HC and LC swaps on an Fv against an SCP2 domain-containing protein

A tryptophan is the most distinctive residue of this site, sitting on a helix among greasy neighbours, with several arginines close by. The target is an SCP2 domain-containing protein from Chloroflexota, and the binder is an antibody Fv with a heavy chain (HC) and a light chain (LC). Structures and binding outcomes here are all computed from modelled interfaces; none is measured.

Target sequence: MEPPPGLTCRDAIRGMPLAFNAHAAAGLRAVIQFRITGAEPGDYYLRIAGGECFFHEGVFDKPDVSIHARSEVWLAIAHGELDGTLAYLTGRYRVEGNVWLLIRLKSLFSATGKA
Starting binder, HC then LC: VH: EVQLVESGGGLVQPGGSLRLSCAASGFTSFISLDHWVRQAPGKGLEWVASILESSGITSYADSVKGRFTISADTSKNTAYLQMNSLRAEDTAVYYCARTQIDPDTRRPTGYPGLIEYWGQGTLVTVSS VL: DIQMTQSPSSLSASVGDRVTITCRASQSTDNPVAWYQQKPGKAPKLLIYSDDKLQSGVPSRFSGSRSGTDFTLTISSLQPEDFATYYCQQVDGGIFTFGQGTKVEIK

Backbone model:
């Protein structure tokens, strides 16, 4: 099954809560901001609290981590075409704030979805 | 306190093989991109290869593809460069180097795309 | 592959001089550029990352900038310890590329 034509970076981020691992996130209270540029720009954040994760559009005032990426880069990561850790270490996207939260993304979003 | 130490350099004939090691100590981080960067006598820096320790993903310069293999043993905190089919132009000081996520980050944000930690190098001479 | 063409290859300067070194990328890139200092017999040392950010412990007389495909390292007032070879570096697609180097010598 191919994804809908024009799967967007927004769609990829909006879908991340479906892969949320509540067990890995026990006790975590955090806001993960995405500042997306490139072909399909947009601002989105994920709010994690009480073992739940919710998608929001916009900019959160003081997120715990802010990920600045071109849409094509984040889509490549979401599709498994680019390793997210390698992308970070080679400067394919920029991060402000709690880098340790960035490293936990794979475990936090590890269910059946790709991230 | 943080240290990268190369070993295994020496004199080798064209067509021969050599294995370099890079022992890391004093690091507390666990996410590392290991590099080999070489410098021929009187010349500039040339990146050779990298490996992401967590996944084993590798990349190589075109000049060494098919001849060199980078690897890492995370249990020994050591990276390796297996060099086969050596040529005179492979003569260089070989530095091991590291890009990593550091718990004591002096860079709170940004694009890491940089090589922060360097060893002192080991000389490889390919000569008949 | 993105090549980094560094200029000049060498320069002579006096203590106190303003020194400018340029790297040009062979094509447009959003990926960050880093700058390294290397003294004879020593490993390179990171000076600048993300185009214009100073590494911890690097004096403020060093600065970096980007304009299009041109990347510049500036030493505002050269000190005796700054006589060295300088390299720019970028990464694209997991491939790291250094400029050819610029040797800064005492006049």
């Amino acid at each position: 099954m191919e994804p809908p034509p024009g799967l967007t970076c927004r769609d990829a981020i909006r879908g991340m809560p479906l892969a949320f691992n509540a067990h890995a996130a026990a006790g975590l209270r955090a806001v993960i901001q995405f500042r997306i540029t490139g072909a399909e720009p947009g601002d989105y954040y994920l709010r994690i609290a009480g073992g739940e994760c919710f998608f929001h559009e916009g900019v959160f005032d003081k997120p715990d981590v802010s990920i600045h990426a071109r849409s094509e880069v984040w889509l490549a990561i979401a599709h498994g075409e680019l390793d997210g850790t390698l992308a970070y270490l080679t400067g394919r996207y920029r991060v402000e704030g709690n880098v340790w939260l960035l490293i936990r993304l794979k475990s936090l979003f590890s269910a059946t979805g790709k991230a | 306190e943080v240290q990268l130490v190369e070993s295994g350099g020496g004199l080798v004939q064209p067509g021969g093989s050599l294995r370099l090691s890079c022992a890391a100590s004093g690091f507390t981080s666990f996410i590392s991109l290991d590099h080999w960067v070489r410098q021929a006598p009187g010349k500039g820096l040339e990146w050779v290869a990298s490996i992401l320790e967590s996944s084993g993903i590798t990349s190589y310069a075109d000049s060494v593809k098919g001849r060199f293999t980078i690897s890492a043993d995370t249990s020994k905190n050591t990276a390796y460069l297996q060099m086969n089919s050596l040529r005179a132009e492979d003569t260089a000081v070989y530095y091991c180097a590291r890009t990593q996520i550091d718990p004591d980050t002096r860079r709170p944000t940004g694009y890491p795309g940089l090589i922060e930690y360097w060893g002192q190098g080991t000389l490889v001479t390919v000569s008949s | 592959d993105i090549q980094m063409t560094q200029s000049p290859s060498s320069l002579s300067a006096s203590v106190g001089d303003r020194v400018t070194i340029t790297c040009r990328a062979s094509q447009s890139t959003d990926n960050p550029v880093a700058w390294y200092q290397q003294k004879p017999g020593k490993a390179p040392k990171l000076l600048i990352y993300s185009d214009d950010k100073l590494q911890s412990g690097v004096p403020s007389r060093f600065s970096g900038s980007r304009s299009g495909t041109d990347f510049t390292l500036t030493i505002s007032s050269l000190q005796p310890e700054d006589f060295a070879t300088y390299y720019c570096q970028q990464v694209d697609g997991g491939i790291f590329t250094f400029g050819q180097g610029t040797k800064v010598e005492i006049k």

Numbering runs sequentially along each chain. The tryptophan is target Trp100. In the starting model, HC Ile101 and HC Pro103 lie against it, while HC Leu33 and HC Leu52 cover target Leu86. LC Asp30 forms a salt bridge with target Arg70. Each mutant below is compared with the incumbent, the best design so far.

1. The mutant combines HC I31K (CDR-H1) and LC P32Y (CDR-L1). If both swaps are made, the binder is predicted to bind the target much worse, so the incumbent stays. HC Ile31 sits against target Ile103, and LC Pro32 against target Gly91. The new model is too uncertain to show where either replacement goes. A charged lysine probably suits the greasy Ile103 poorly, but the pair doesn't show which swap does the harm.

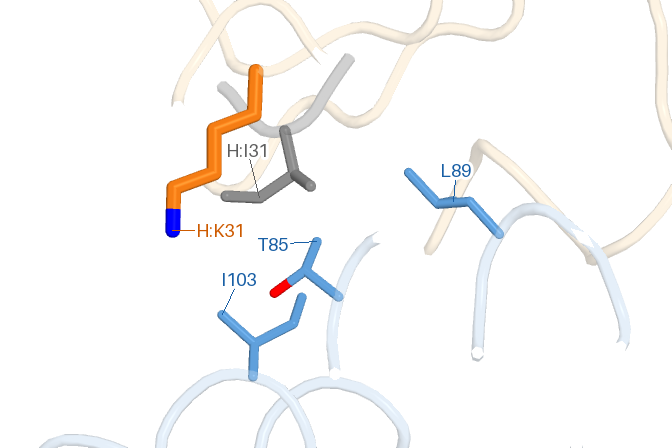
HC I31K near target Thr85, Leu89 and Ile103, with the old side chain gray, the new one orange and the target's residues blue. Here and below, any dashes link polar atoms that lie close in one sampled model; only those that persist from model to model count as bonds in the text.

2. The mutant combines HC L52K (CDR-H2) and HC T109Q (CDR-H3). The predicted binding call for the pair is a large loss, and the incumbent stays. HC Leu52 rests on target Thr85 and Leu86, whereas HC Thr109 only grazes Val95, Glu96 and Gly97. No reliable new contacts can be read from the model. Putting a charge where leucine met Leu86 is a likely problem, though T109Q may contribute.

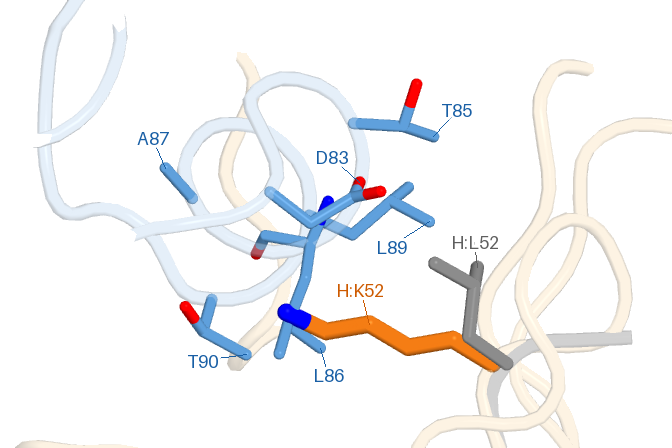
HC L52K laid onto the earlier design's pose, with target Asp83, Thr85, Leu86, Ala87, Leu89 and Thr90.

3. The mutant combines HC L33Y (CDR-H1) and HC G110S (CDR-H3). With the incumbent as the baseline, the pair is predicted to keep affinity for the target about level, and it is not carried forward. Tyr33 still covers target Leu86 and Leu89 and adds Thr90. Ser110 loses the backbone-to-backbone hydrogen bond that Gly110 made with Val95, and LC Phe96 leaves Thr90. The aromatic ring's wider contact may offset those losses.

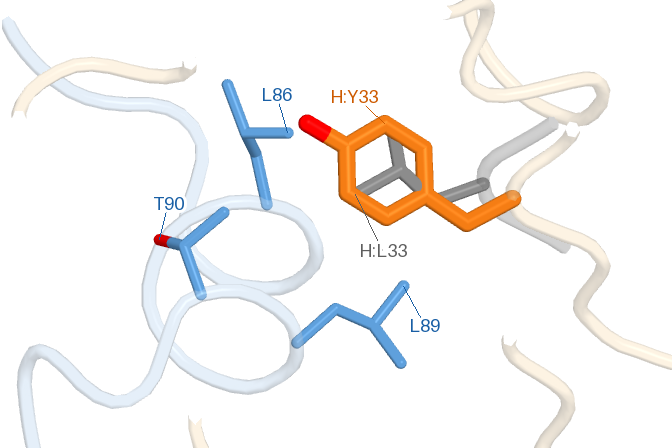
HC L33Y beside target Leu86, Leu89 and Thr90.

4. The mutant combines HC L33P (CDR-H1) and HC Q100P (CDR-H3). If both prolines go in, the binder is expected to bind the target much worse; the incumbent is kept. Leu33 covers target Leu86 and Leu89, while Gln100 has only a light touch on Leu89. The modelled interface is no longer dependable. Proline offers less greasy surface than leucine, which may matter at position 33, but the two swaps are not separated.

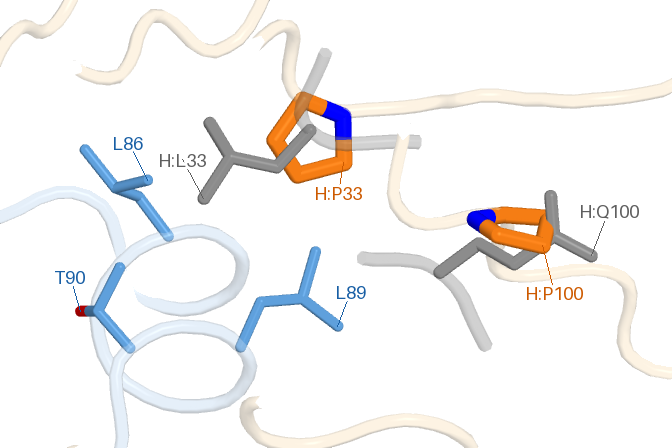
HC L33P and Q100P with target Leu86, Leu89 and Thr90.

5. The mutant carries one swap, HC G113L, late in CDR-H3. Its predicted binding call is no real change, and the incumbent remains. Gly113 shares a backbone-to-backbone hydrogen bond with target Leu89; Leu113 has no lasting contact with the target. The contacts alone don't explain why losing that bond costs so little here.

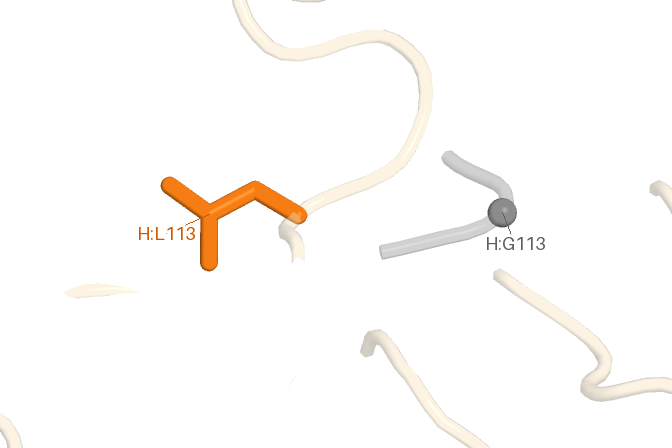
HC G113L with the old binder laid onto the new pose; no target residue is close enough to be drawn.

6. The mutant carries HC L33F, in CDR-H1. With the incumbent as the baseline, this swap is predicted to hold affinity for the target roughly steady, so it is not adopted. Phe33 keeps the leucine's contacts with target Leu86 and Leu89 and reaches Thr90 as well. A large aromatic side chain seems to fit this greasy patch about as well as leucine does.

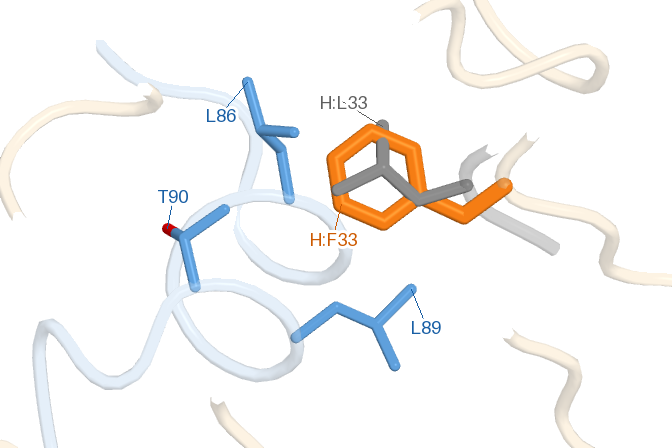
HC L33F with target Leu86, Leu89 and Thr90.

7. The mutant carries HC L114R, near the end of CDR-H3. If this swap is made, the binder is predicted to bind the target far less well, and the incumbent stands. Leu114 has no steady contact with the target to lose, and the arginine's placement is unclear. One possibility is that a bulky charge disturbs the binder itself, but the contacts cannot confirm it.

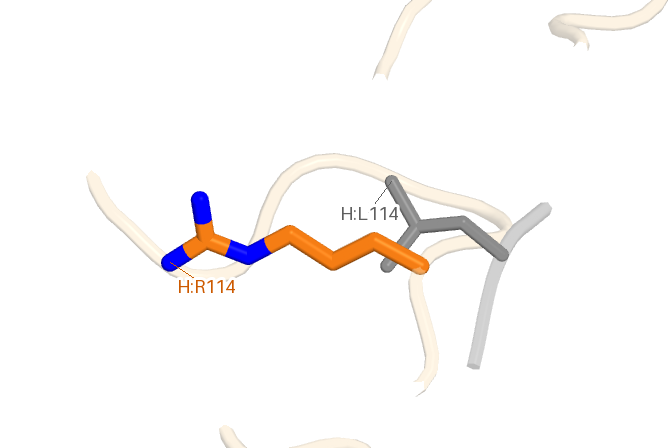
HC L114R, with no target residue close enough to be drawn.

8. The mutant combines HC G110S and HC Y111L, neighbours in CDR-H3. The predicted binding call is about even, and neither swap is carried forward. Gly110's backbone pairs with that of target Val95; Ser110's backbone bonds to Tyr88 instead. Tyr111 lies on target Arg94, and Leu111 finds no stable partner. The new backbone bond may make up for part of what is lost.

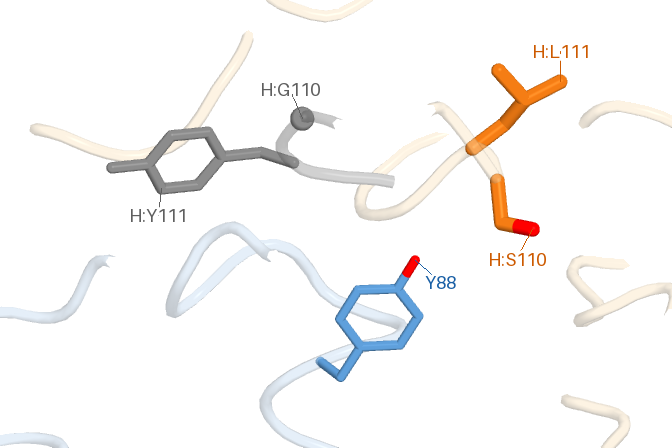
HC G110S and Y111L, with the old binder laid onto the new pose and target Tyr88 drawn.

9. The mutant combines HC S54T (CDR-H2) and HC P112G (CDR-H3). With the incumbent as the baseline, the pair is predicted to raise affinity for the target, and it becomes the new incumbent. Ser54 has no steady contact, and Thr54 just brushes target Thr85. Pro112 lies on Tyr88 and Leu89; Gly112 keeps only faint contact there and with Thr90 and Gly91. LC Asp30 now also lies against Arg70. Less bulk at 112 may help the loop settle, but the two swaps are not separated.

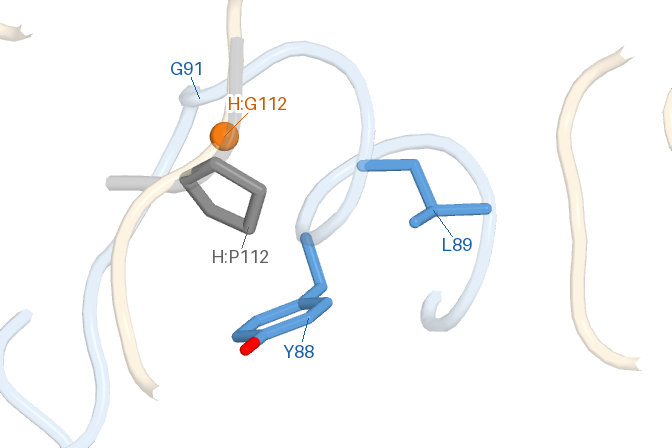
HC P112G beside target Tyr88, Leu89 and Gly91.

10. The mutant carries LC G94A, in CDR-L3. If this swap is made, the binder is predicted to bind the target about equally well, so the incumbent is unchanged. Gly94 makes no steady contact, and Ala94 comes only lightly near target Leu86 and Thr90. One added methyl group is probably too small to matter much here.

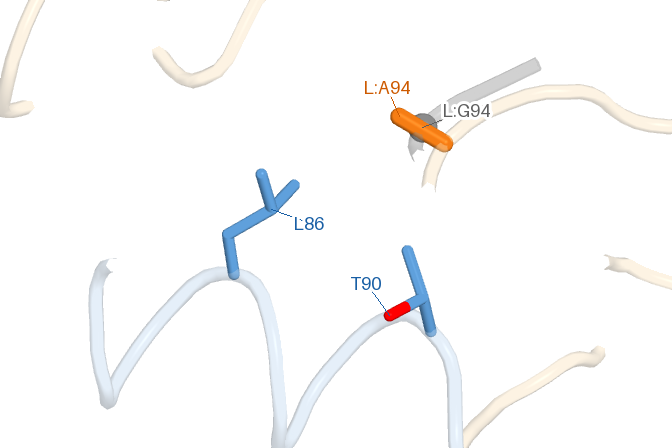
LC G94A near target Leu86 and Thr90.

11. The mutant carries HC S29F, in CDR-H1. The predicted binding call is near neutral, and the swap is dropped. Ser29 lightly touches target Trp100, while Phe29 settles against Ile103. That is a sensible greasy pairing, yet the contacts don't show why it brings no clear benefit.

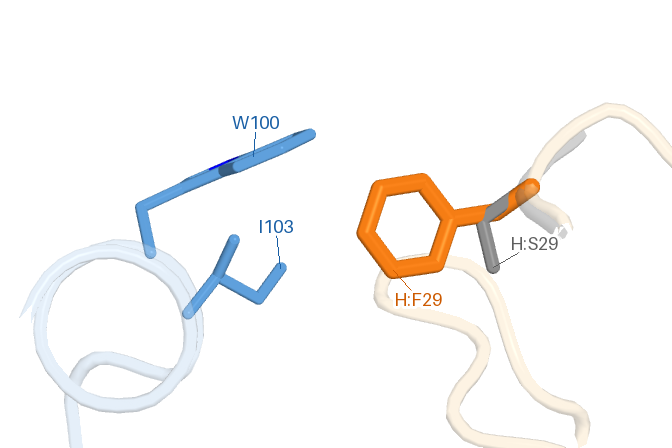
HC S29F with target Trp100 and Ile103.

12. The mutant combines HC G113S (CDR-H3) and LC P32N (CDR-L1). With the incumbent as the baseline, the pair is predicted to lower affinity for the target greatly, and it is rejected. Ser113 loses Gly113's backbone bond with target Leu89, and Asn32 loses Pro32's contact with Gly91. HC Leu33 also leaves Leu89, and LC Phe96 leaves Thr90. The loss of greasy contact likely hurts, but this pair alone cannot assign the blame.

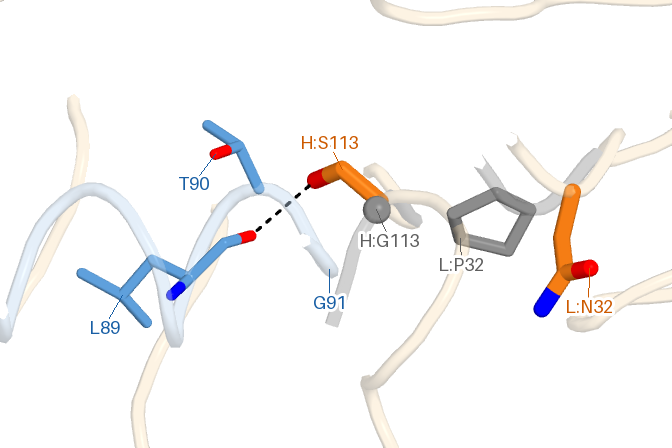
HC G113S and LC P32N with target Leu89, Thr90 and Gly91.

13. The mutant carries LC V91L, in CDR-L3. If this swap is made, the binder is expected to bind the target much worse; the incumbent stays. Leu91 still lies on target Thr90, as Val91 does. Around it, however, LC Asp30 loses its packing against Arg70 and LC Phe96 its contact with Thr90. The larger side chain may crowd its neighbours.

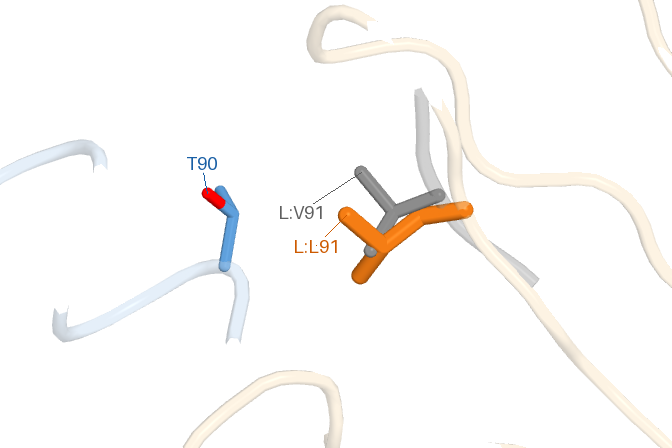
LC V91L beside target Thr90.

14. The mutant combines HC G110S and HC G113L, both in CDR-H3. The predicted binding call is a heavy loss, and the incumbent is retained. In the incumbent, Gly110 bonds through its backbone to target Tyr88 and Val95, and Gly113 to Leu89. The new model gives no trustworthy contacts for either replacement. Added bulk at both glycines may disturb this edge, though the separate contributions are unknown.

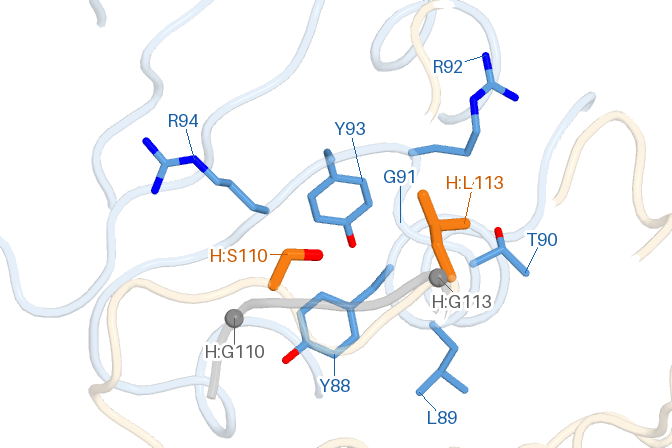
HC G110S and G113L laid onto the earlier design's pose, with target Tyr88, Leu89, Thr90, Gly91, Arg92, Tyr93 and Arg94.

15. The mutant carries HC T99I, at the start of CDR-H3. With the incumbent as the baseline, this swap is predicted to raise affinity for the target, and it is carried forward. Thr99 already lies against target Leu89, and Ile99 keeps that same partner. Isoleucine is larger and less polar than threonine, so it probably suits the leucine better.

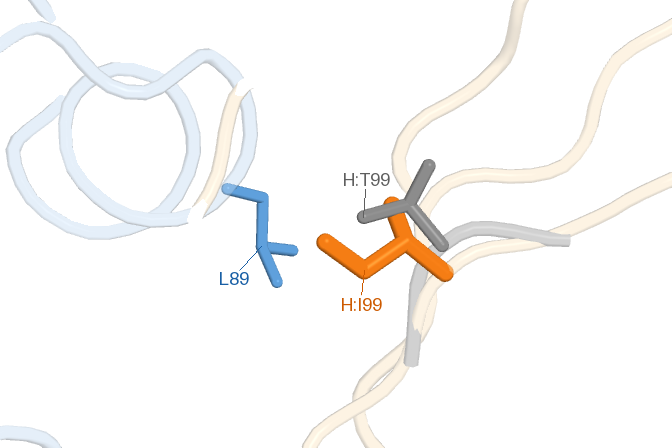
HC T99I against target Leu89.

16. The mutant carries HC G113S alone, in CDR-H3. If this swap is made, the binder is predicted to bind the target much worse, and the incumbent holds. Ser113 trades the backbone bond with target Leu89 for contact with Thr90. HC Pro108 gains a backbone bond with Gly97, and HC Tyr111 moves onto Gly91 and Tyr93. Meanwhile, LC Asp30 loses its packing on Arg70, and LC Asn31 its hydrogen bond to Arg92. The new contacts apparently don't repay the lost ones.

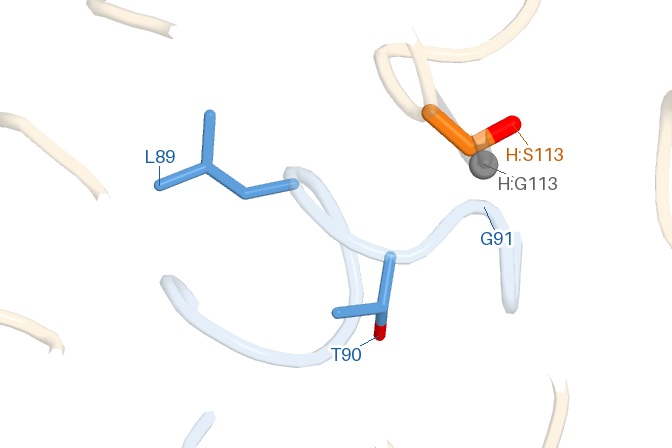
HC G113S with target Leu89, Thr90 and Gly91.

17. The mutant carries HC S29M, in CDR-H1. The predicted binding call is roughly unchanged, and the incumbent stays. Ser29 only skims target Trp100, and Met29 has no steady contact at all. With so little contact before or after, a small effect is unsurprising.

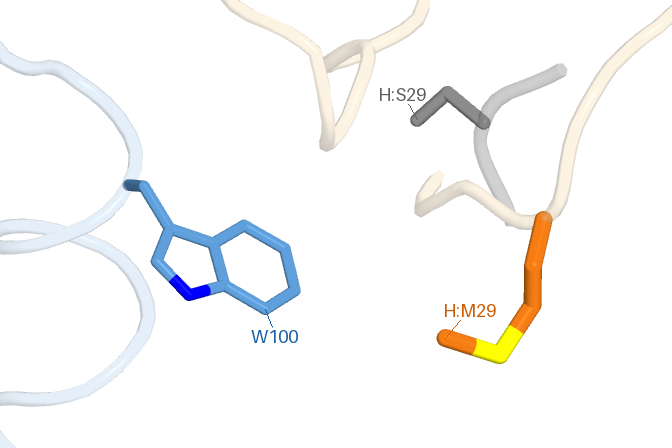
HC S29M near target Trp100.

The overall best is the incumbent from mutant 15, which carries HC S54T, P112G and T99I. It is predicted to bind far better than the starting design.

Final binder, HC then LC: VH: EVQLVESGGGLVQPGGSLRLSCAASGFTSFISLDHWVRQAPGKGLEWVASILETSGITSYADSVKGRFTISADTSKNTAYLQMNSLRAEDTAVYYCARIQIDPDTRRPTGYGGLIEYWGQGTLVTVSS VL: DIQMTQSPSSLSASVGDRVTITCRASQSTDNPVAWYQQKPGKAPKLLIYSDDKLQSGVPSRFSGSRSGTDFTLTISSLQPEDFATYYCQQVDGGIFTFGQGTKVEIK

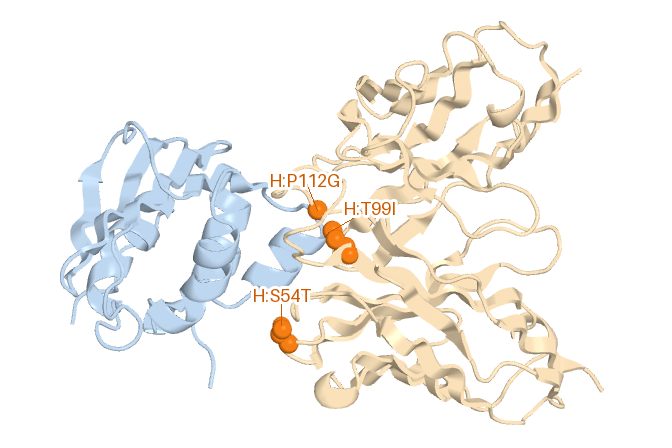
The whole final complex, with the target pale blue, the binder pale orange and the side chains that differ from the start as orange spheres.

What this target wants from a binder

The predictions favor a greasy HC surface over the target's helices. HC Ile101 meets Trp100, Ile103 and Leu89, while HC Ile31 covers Trp100 and Ile103. HC Leu52 covers Thr85 and Leu86. Lysine at 31 or 52 appears only in pairs with large predicted losses, so avoiding charge there is sensible but not proven. Position 33 accepts leucine or phenylalanine, and probably tyrosine; proline there is doubtful. Position 99 gives the clearest lesson, since isoleucine is favored over threonine against Leu89.

Late CDR-H3 runs along the target's edge through its backbone. Glycine is the safest choice at HC 113: serine is predicted to be costly in the improved design, although leucine was tolerated in the original one. Serine at HC 110 passes in two pairs and fails alongside G113L, so its effect depends on context. Glycine at 112 arrived together with S54T, and their shares of the gain are unknown. Arginine at 114 is best avoided.

On the LC, Asp30 suits the positive charge of Arg70, and Asn31 can hydrogen bond to Arg92. Val91 is favored over leucine beside Thr90. Pro32 touches Gly91, but its replacements were tried only in pairs, so its own importance stays open. HC 29 and LC 94 tolerate the changes tried and offer little predicted gain.